# Mutating a minibinder against a Sphingobacterium DUF3127 protein

Our target is a DUF3127 domain-containing protein from Sphingobacterium.

Target sequence: MATTTLKGIVKDVLPVETYNDGTGRKQTIVLFIPGYVDQWSGEKKGADEEWGVDIFNDNIEKHSLNNNCIDKKAEVEVYLKGKAYDKKDGSGRAFLIGASLKTIKLLESAGTAFKESATGDDGDLPF

Starting binder: SNEAVREMRRLAEALRRAEDIGRAADELYLYLRAARLAEEDPEAKDVLNEAEVIISEFQYHIGKGFDEIVEVTRDDTAQSILEAVDEYARLHQ

Here is the predicted structure of the unmutated complex.
Amino acid sequence: MATTTLKGIVKDVLPVETYNDGTGRKQTIVLFIPGYVDQWSGEKKGADEEWGVDIFNDNIEKHSLNNNCIDKKAEVEVYLKGKAYDKKDGSGRAFLIGASLKTIKLLESAGTAFKESATGDDGDLPF
Amino acid sequence: SNEAVREMRRLAEALRRAEDIGRAADELYLYLRAARLAEEDPEAKDVLNEAEVIISEFQYHIGKGFDEIVEVTRDDTAQSILEAVDEYARLHQ
């Protein structure tokens, strides 16, 4: 299965939901990925993005994410799964892309931790 | 084990068929999870975790009653699981 690393800021940690008569559980985190400014042109080169990253079943406890993660910088490795189907209304094809958590590394705070030399070499912005 | 691999393959093929897909998905999840929990090799754990995530998403669609998504993803889900089970078997045999 394809994987990739997303770098952004944890915007939200959604409540755990249940399904399949309570035997299944899903948690979604929202990763905010800011667009960047091209230093050469001075123009913003990308749009801001919000990604839902799903965590299933026992992986929820494995990572144990909570509201204390909100506003932290994160490096998130995700499984990517793409699917396609023909829309029933005949308007064309639909494409589904799902992102599921593989690993996550959290940093202290998006707004402060990387502007001071005492935090080491992670002071670069953007990620 | 060889027995666990055989059962996971049997259940993935049952999932590909339109009969009793909810039960096949639940049993396949339990086999994958048990194998992952028993596994010590990080690479083999990662392969089993991939399969476990795939089947968990499929179970979510069943549990939410997303019948169209279940229908269009059933065969692809089964194939993805078979590929993961084959990779797991390769790592241990």

Every structure and binding effect you will meet here is inferred by computation, not observed.

## Glutamate at 60, isoleucine at 73

We begin with glutamate in place of Tyr60 and isoleucine in place of Thr73. The predicted verdict: a large loss. Tyr60, on the binder's third helix, lies against the target's Glu17, Tyr19, Lys26 and Phe56, hydrogen-bonding to Glu17. Glutamate reaches only target Asn20, Ile73 loses threonine's contact with target Lys83, and the binder shifts. Losing that broad ring is a plausible cause, though two things change at once.

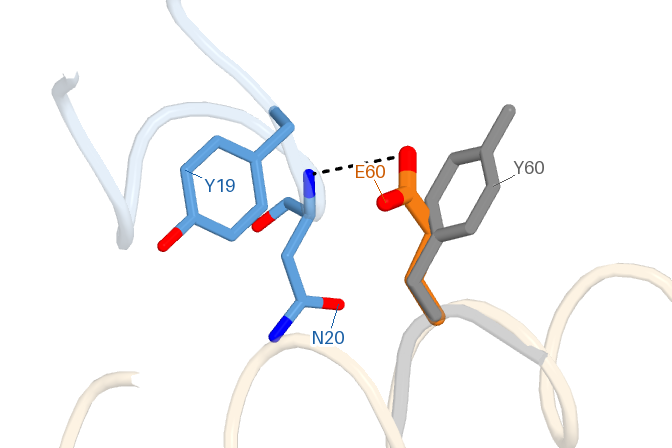
Glutamate in place of Tyr60 near target Tyr19 and Asn20, with the old binder laid onto the new pose, the old side chain gray, the new orange and target residues blue. The close-ups each come from a single predicted structure, whose polar contacts are dashed; some don't hold up in repeat predictions, and the text doesn't count them.

## Lysine at 46 and 53

Applied to this binder, lysines in place of Asp46 and Val53 are predicted to be very detrimental. Val53 normally rests on target Tyr79, which Asp46 only grazes. The mutant has no reliable placement, so I can only suggest that a long, charged side chain suits that aromatic contact poorly.

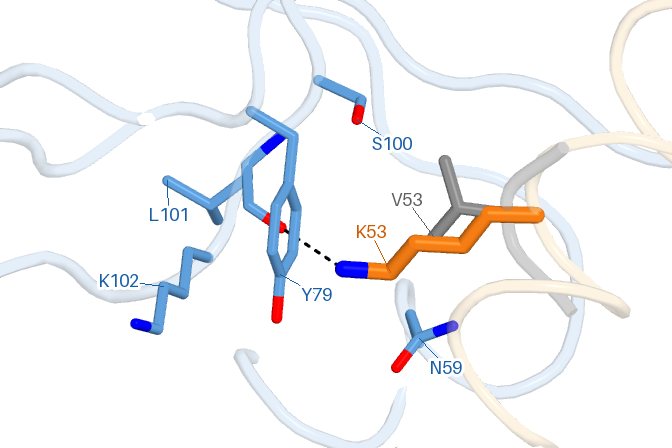
Lysine in place of Val53, with target Tyr79, Ser100 and Lys102.

## Serine at 60, histidine at 68

Predicted binding with serine in place of Tyr60 and histidine in place of Glu68 worsens sharply. Again, no dependable complex emerges. Serine is too small to cover tyrosine's patch, and the fourth helix's Glu68 had leaned on target Tyr85 and Lys88, so either mutation could matter.

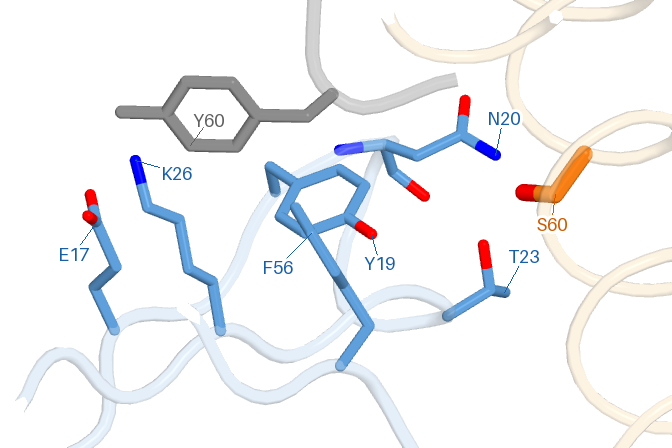
Serine in place of Tyr60, laid onto the earlier pose, with target Glu17, Tyr19, Lys26 and Phe56.

## Asparagine at 26, leucine at 54

Now take asparagine in place of Asp26 and leucine in place of Ile54. The computed verdict: a gain. Position 26, on the second helix, gives up its hydrogen bond to target Asn20. But where isoleucine touched only target Met1, leucine also reaches Lys81, perhaps because it branches farther from the backbone. The binder's Tyr60 also gains a hydrogen bond to target Lys26. We carry both mutations forward as the running best.

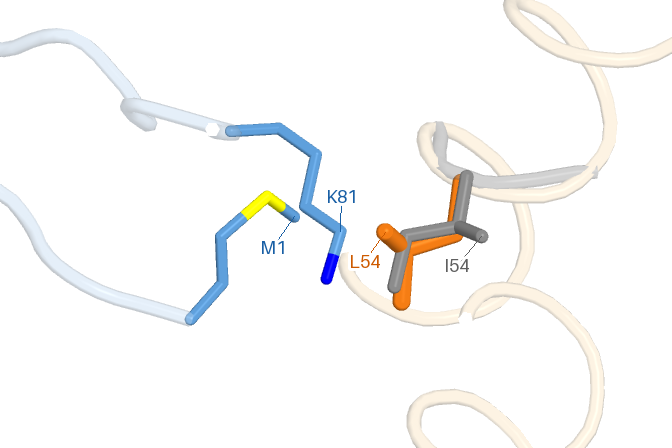
Leucine in place of Ile54, with target Met1 and Lys81.

## Histidine at 49, asparagine at 64

Histidine in place of Asn49, with asparagine in place of Lys64, is predicted to do serious harm to binding. His49 keeps the hydrogen bond to target Asn59 and adds one to Tyr79, while position 64 trades a faint touch on target Glu17 for one on Tyr19. Those changes hardly explain the result. A better clue may be that binder Glu68 and Ile69 both come off target Tyr85.

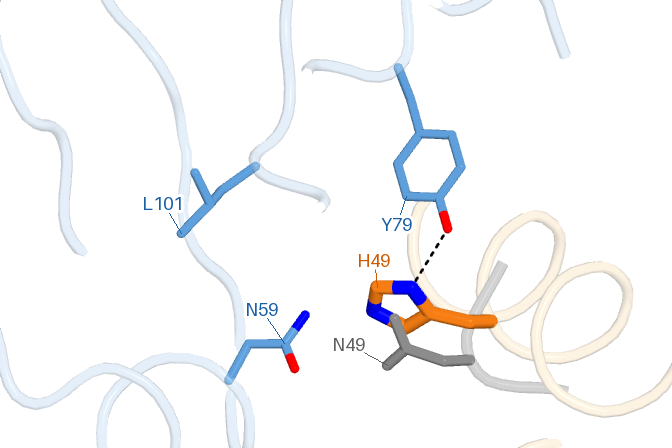
Histidine in place of Asn49, with target Asn59 and Tyr79.

## Asparagine at 29, isoleucine at 50

With asparagine in place of Tyr29 and isoleucine in place of Glu50, modelled binding falls steeply. The shorter Asn29 scarcely reaches target Asn57, where tyrosine sat. Ile50 still meets target Met1 and Tyr79, but cannot make glutamate's hydrogen bond to the Met1 backbone. Binder Arg36 also loses its salt bridge to target Asp58, so the damage may be spread out.

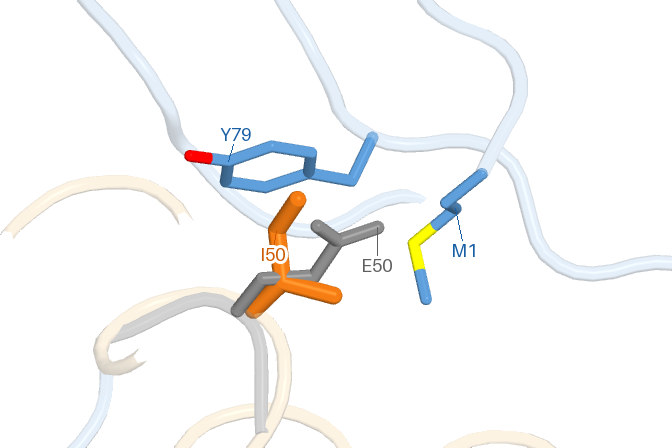
Isoleucine in place of Glu50 near target Met1 and Tyr79, with the old binder laid onto the new pose.

## Phenylalanine at 56 and 60

Next come phenylalanines in place of Ser56 and Tyr60. The predicted verdict: a heavy loss, with no trustworthy pose. The binder's little Ser56 had nestled against target Phe56 and hydrogen-bonded to Tyr19 and Asn57, so a ring may not fit there. Phe60 keeps its ring but lacks the hydroxyl that could bond to target Lys26. We cannot separate the two effects.

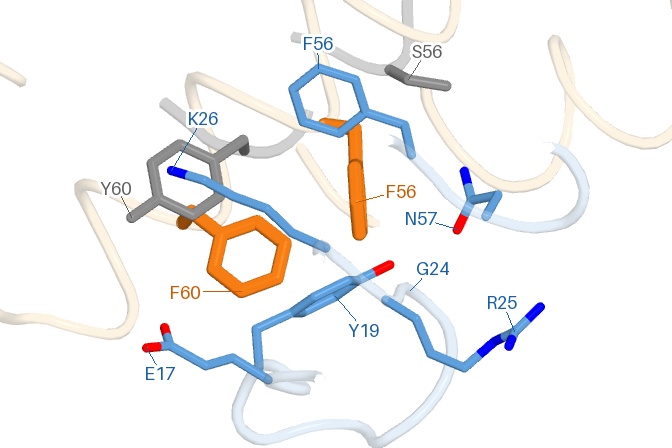
Phenylalanines in place of Ser56 and Tyr60, with target Tyr19, Lys26, Phe56 and Asn57.

## Glutamine at 56, phenylalanine at 68

Applied to the running best, glutamine in place of Ser56 and phenylalanine in place of Glu68 are expected to weaken binding greatly. Gln56 retains target Phe56 and Asn57 but drops the backbone hydrogen bond to Tyr19. Phe68 retains target Tyr85 and Lys88 but loses Lys87, and brings no negative charge to those lysines. Binder contacts with target Asn57, Asp58 and Asn59 slip elsewhere, suggesting that the extra bulk disturbs the fit.

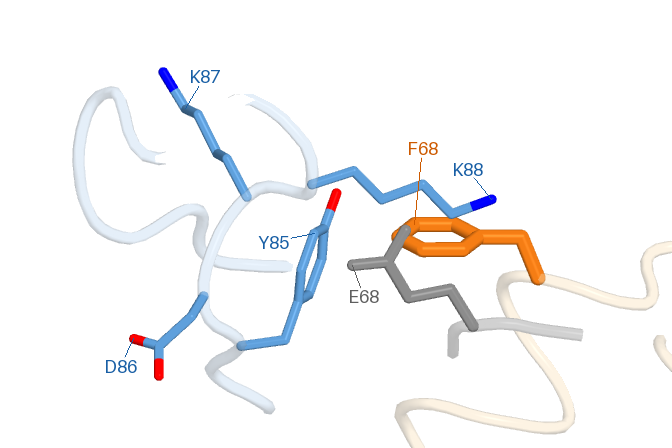
Phenylalanine in place of Glu68, with target Tyr85, Lys87 and Lys88.

## Alanine at 63 and 72

Predicted binding with alanines in place of Gly63 and Val72 improves. Glycine only skimmed target Asn20, whereas Ala63 settles against Tyr19. Ala72 keeps valine's contact with target Tyr85 using less bulk. Alanine also favors helices more than either residue it replaces, which may help. This pair joins the running best.

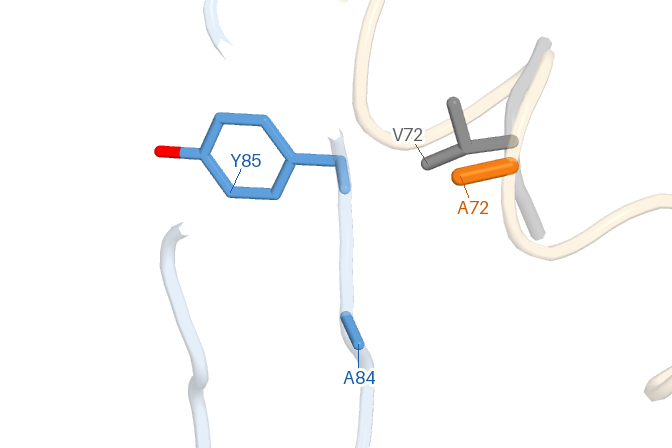
Alanine in place of Val72, with target Ala84 and Tyr85.

## Valine at 60, tyrosine at 61

Here we have valine in place of Tyr60 and tyrosine in place of His61. The computed verdict: a large loss. Val60 holds on to target Tyr19 alone, giving up Glu17, Lys26, Phe56 and the hydrogen bonds. Tyr61 sits more firmly on target Lys83 than histidine did, but a ring next door apparently cannot stand in for one at 60.

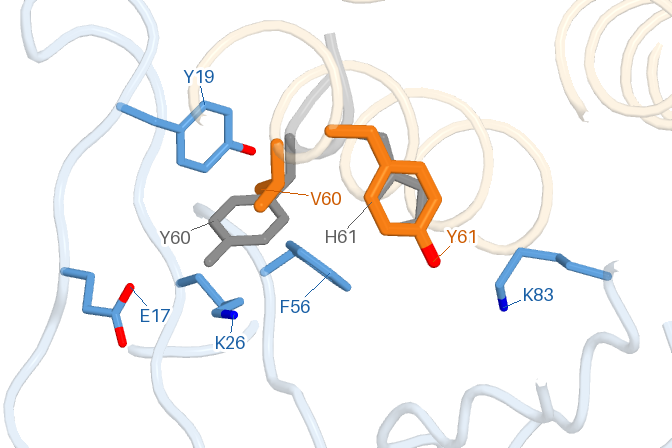
Valine in place of Tyr60 and tyrosine in place of His61, with target Tyr19, Phe56 and Lys83.

## Serine at 63, tyrosine at 76

Serine in place of Ala63, together with tyrosine in place of Asp76, is predicted to be roughly neutral for binding. Ser63 stays on target Tyr19 and adds a hydrogen bond to the Asn20 backbone. Tyr76 forfeits aspartate's salt bridge to target Lys81, although binder Glu57 picks one up. Gains and losses may cancel, and the running best stays put.

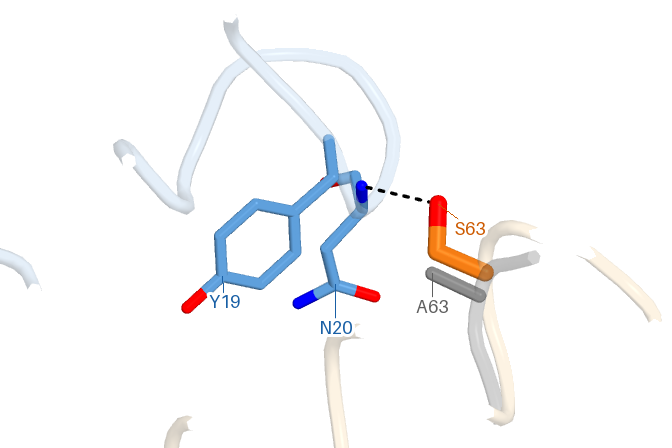
Serine in place of Ala63, with target Tyr19 and Asn20.

## Valine at 21, methionine at 57

With valine in place of Ile21 and methionine in place of Glu57, modelled binding improves. Neither residue at 21 makes lasting contact with the target. Glu57 touched target Phe56 and formed a salt bridge with Lys83; methionine gives up that bridge and lies against Phe56 and Lys81. Remember that lysine has a long hydrocarbon stem, so a flexible, nonpolar neighbor may suit it well. Both mutations go into the running best.

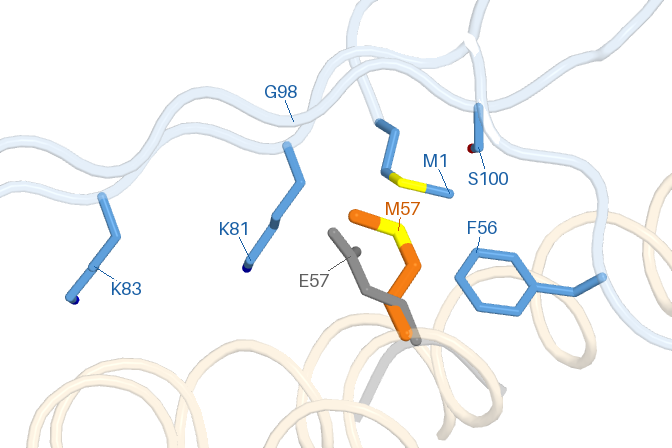
Methionine in place of Glu57, with target Phe56, Lys81 and Lys83.

## Leucine at 59, methionine at 72

Consider leucine in place of Gln59 and methionine in place of Ala72. The predicted verdict: a steep loss. Position 59 only brushes target Tyr19 either way, and Met72 still meets target Tyr85. Yet three neighbors on the fourth helix, Glu68, Thr73 and Asp76, lose contacts with target lysines. My inference is that methionine's bulk pushes this helix out of position.

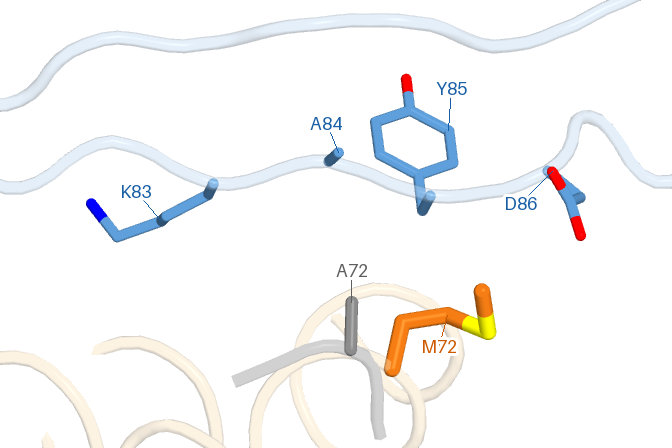
Methionine in place of Ala72, with target Lys83 and Tyr85.

## Isoleucine at 36, glutamate at 46

Applied to this binder, isoleucine in place of Arg36 and glutamate in place of Asp46 are predicted to be detrimental. The longer Glu46 gains a hydrogen bond to target Tyr79 and a salt bridge to Lys102. But Ile36 abandons the salt bridge to target Asp58, and binder Asn49 loses its bond to target Asn59. The new contacts seem not to repay those losses.

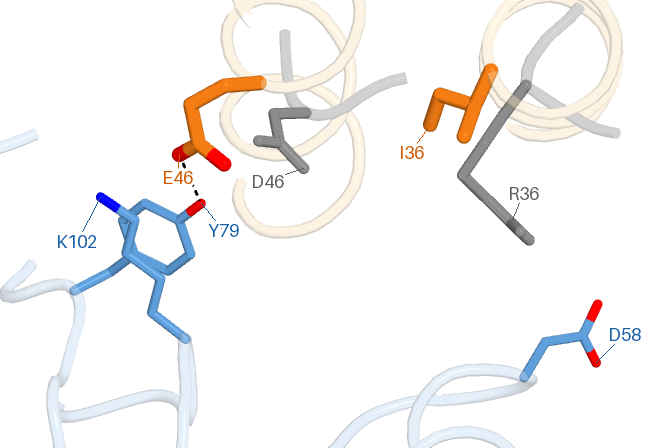
Isoleucine in place of Arg36 and glutamate in place of Asp46, with target Asp58, Tyr79 and Lys102.

## Aspartate at 36 and 56

Predicted binding with aspartates in place of Arg36 and Ser56 worsens. Asp56 preserves serine's contacts with target Phe56 and Asn57, while Asp36 loses touch with the target. Both mutants lacking Arg36 fall behind, which suggests that its bridge to target Asp58 matters, though the new charge at 56 could also cost something.

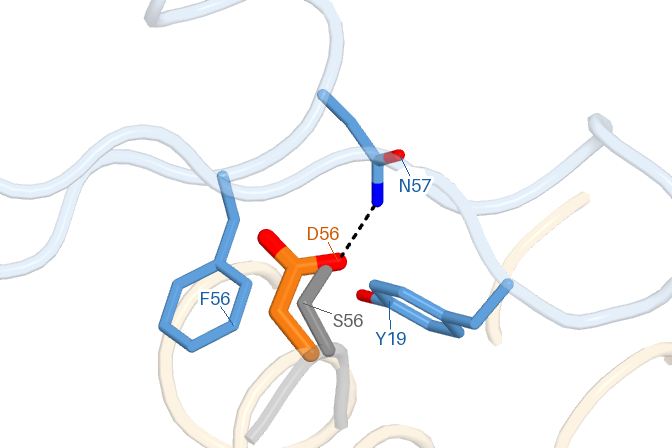
Aspartate in place of Ser56, with target Tyr19, Phe56 and Asn57.

## Glutamine at 57, isoleucine at 73

Now we try glutamine in place of Met57 and isoleucine in place of Thr73. The computed verdict: a large loss. Gln57 keeps target Phe56 and gains a hydrogen bond to Ser100, and Ile73 keeps target Lys83, but both let go of Lys81. Binder Asp76 also loses its salt bridge to target Lys83. Close packing around these lysines appears to be worth more than the added hydrogen bond.

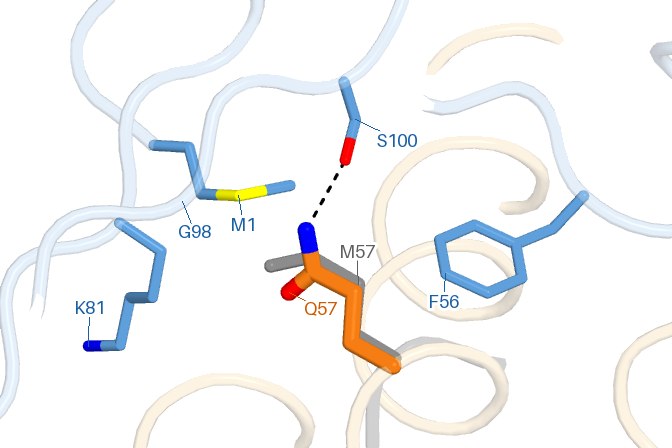
Glutamine in place of Met57, with target Phe56, Lys81 and Ser100.

## The overall best design

Our best design carries Val21, Asn26, Leu54, Met57, Ala63 and Ala72. It is predicted to bind far better than the starting binder, and its interface is modelled with confidence.

Final binder: SNEAVREMRRLAEALRRAEDVGRAANELYLYLRAARLAEEDPEAKDVLNEAEVLISMFQYHIAKGFDEIVEATRDDTAQSILEAVDEYARLHQ

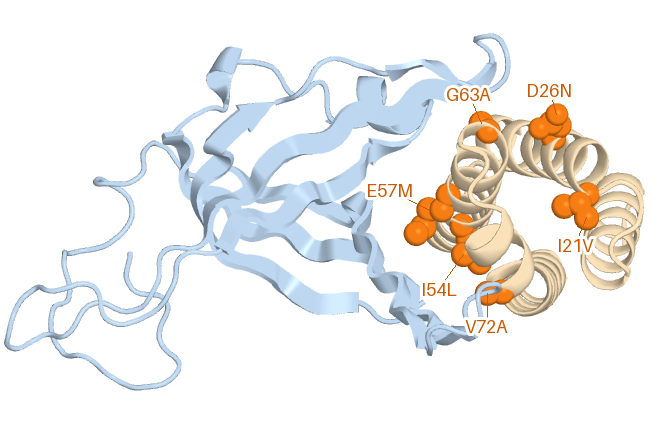
The whole final complex, with the target pale blue, the binder pale orange and side chains that differ from the start as orange spheres.

## What this target wants

So what do the predictions favor? The mutations came in pairs, so each preference is an inference.

Start with the binder's third helix. The predictions favor tyrosine at 60, covering target Glu17, Tyr19, Lys26 and Phe56 and hydrogen-bonding to the two charged residues. They favor nonpolar side chains at 53, 54 and 57, over target Met1, Tyr79, Lys81 and Phe56. Keep a small serine at 56, and alanine or perhaps serine at 63, against target Tyr19. Asn49 and Glu50 supply hydrogen bonds to target Asn59 and the Met1 backbone.

On the fourth helix, the favored arrangement is a small alanine at 72 against target Tyr85, glutamate at 68 by target Lys87 and Lys88, and threonine at 73 by target Lys81 and Lys83. On the second, it is Tyr29 on target Asn57, with Arg33 and Arg36 paired to target Asp58.

The predictions argue against replacing Tyr60, enlarging 56 or 72, putting lysine at 53 or isoleucine at 73, and removing the positive charge at 36. And be wary of a new hydrogen bond that comes at the expense of packing you already have.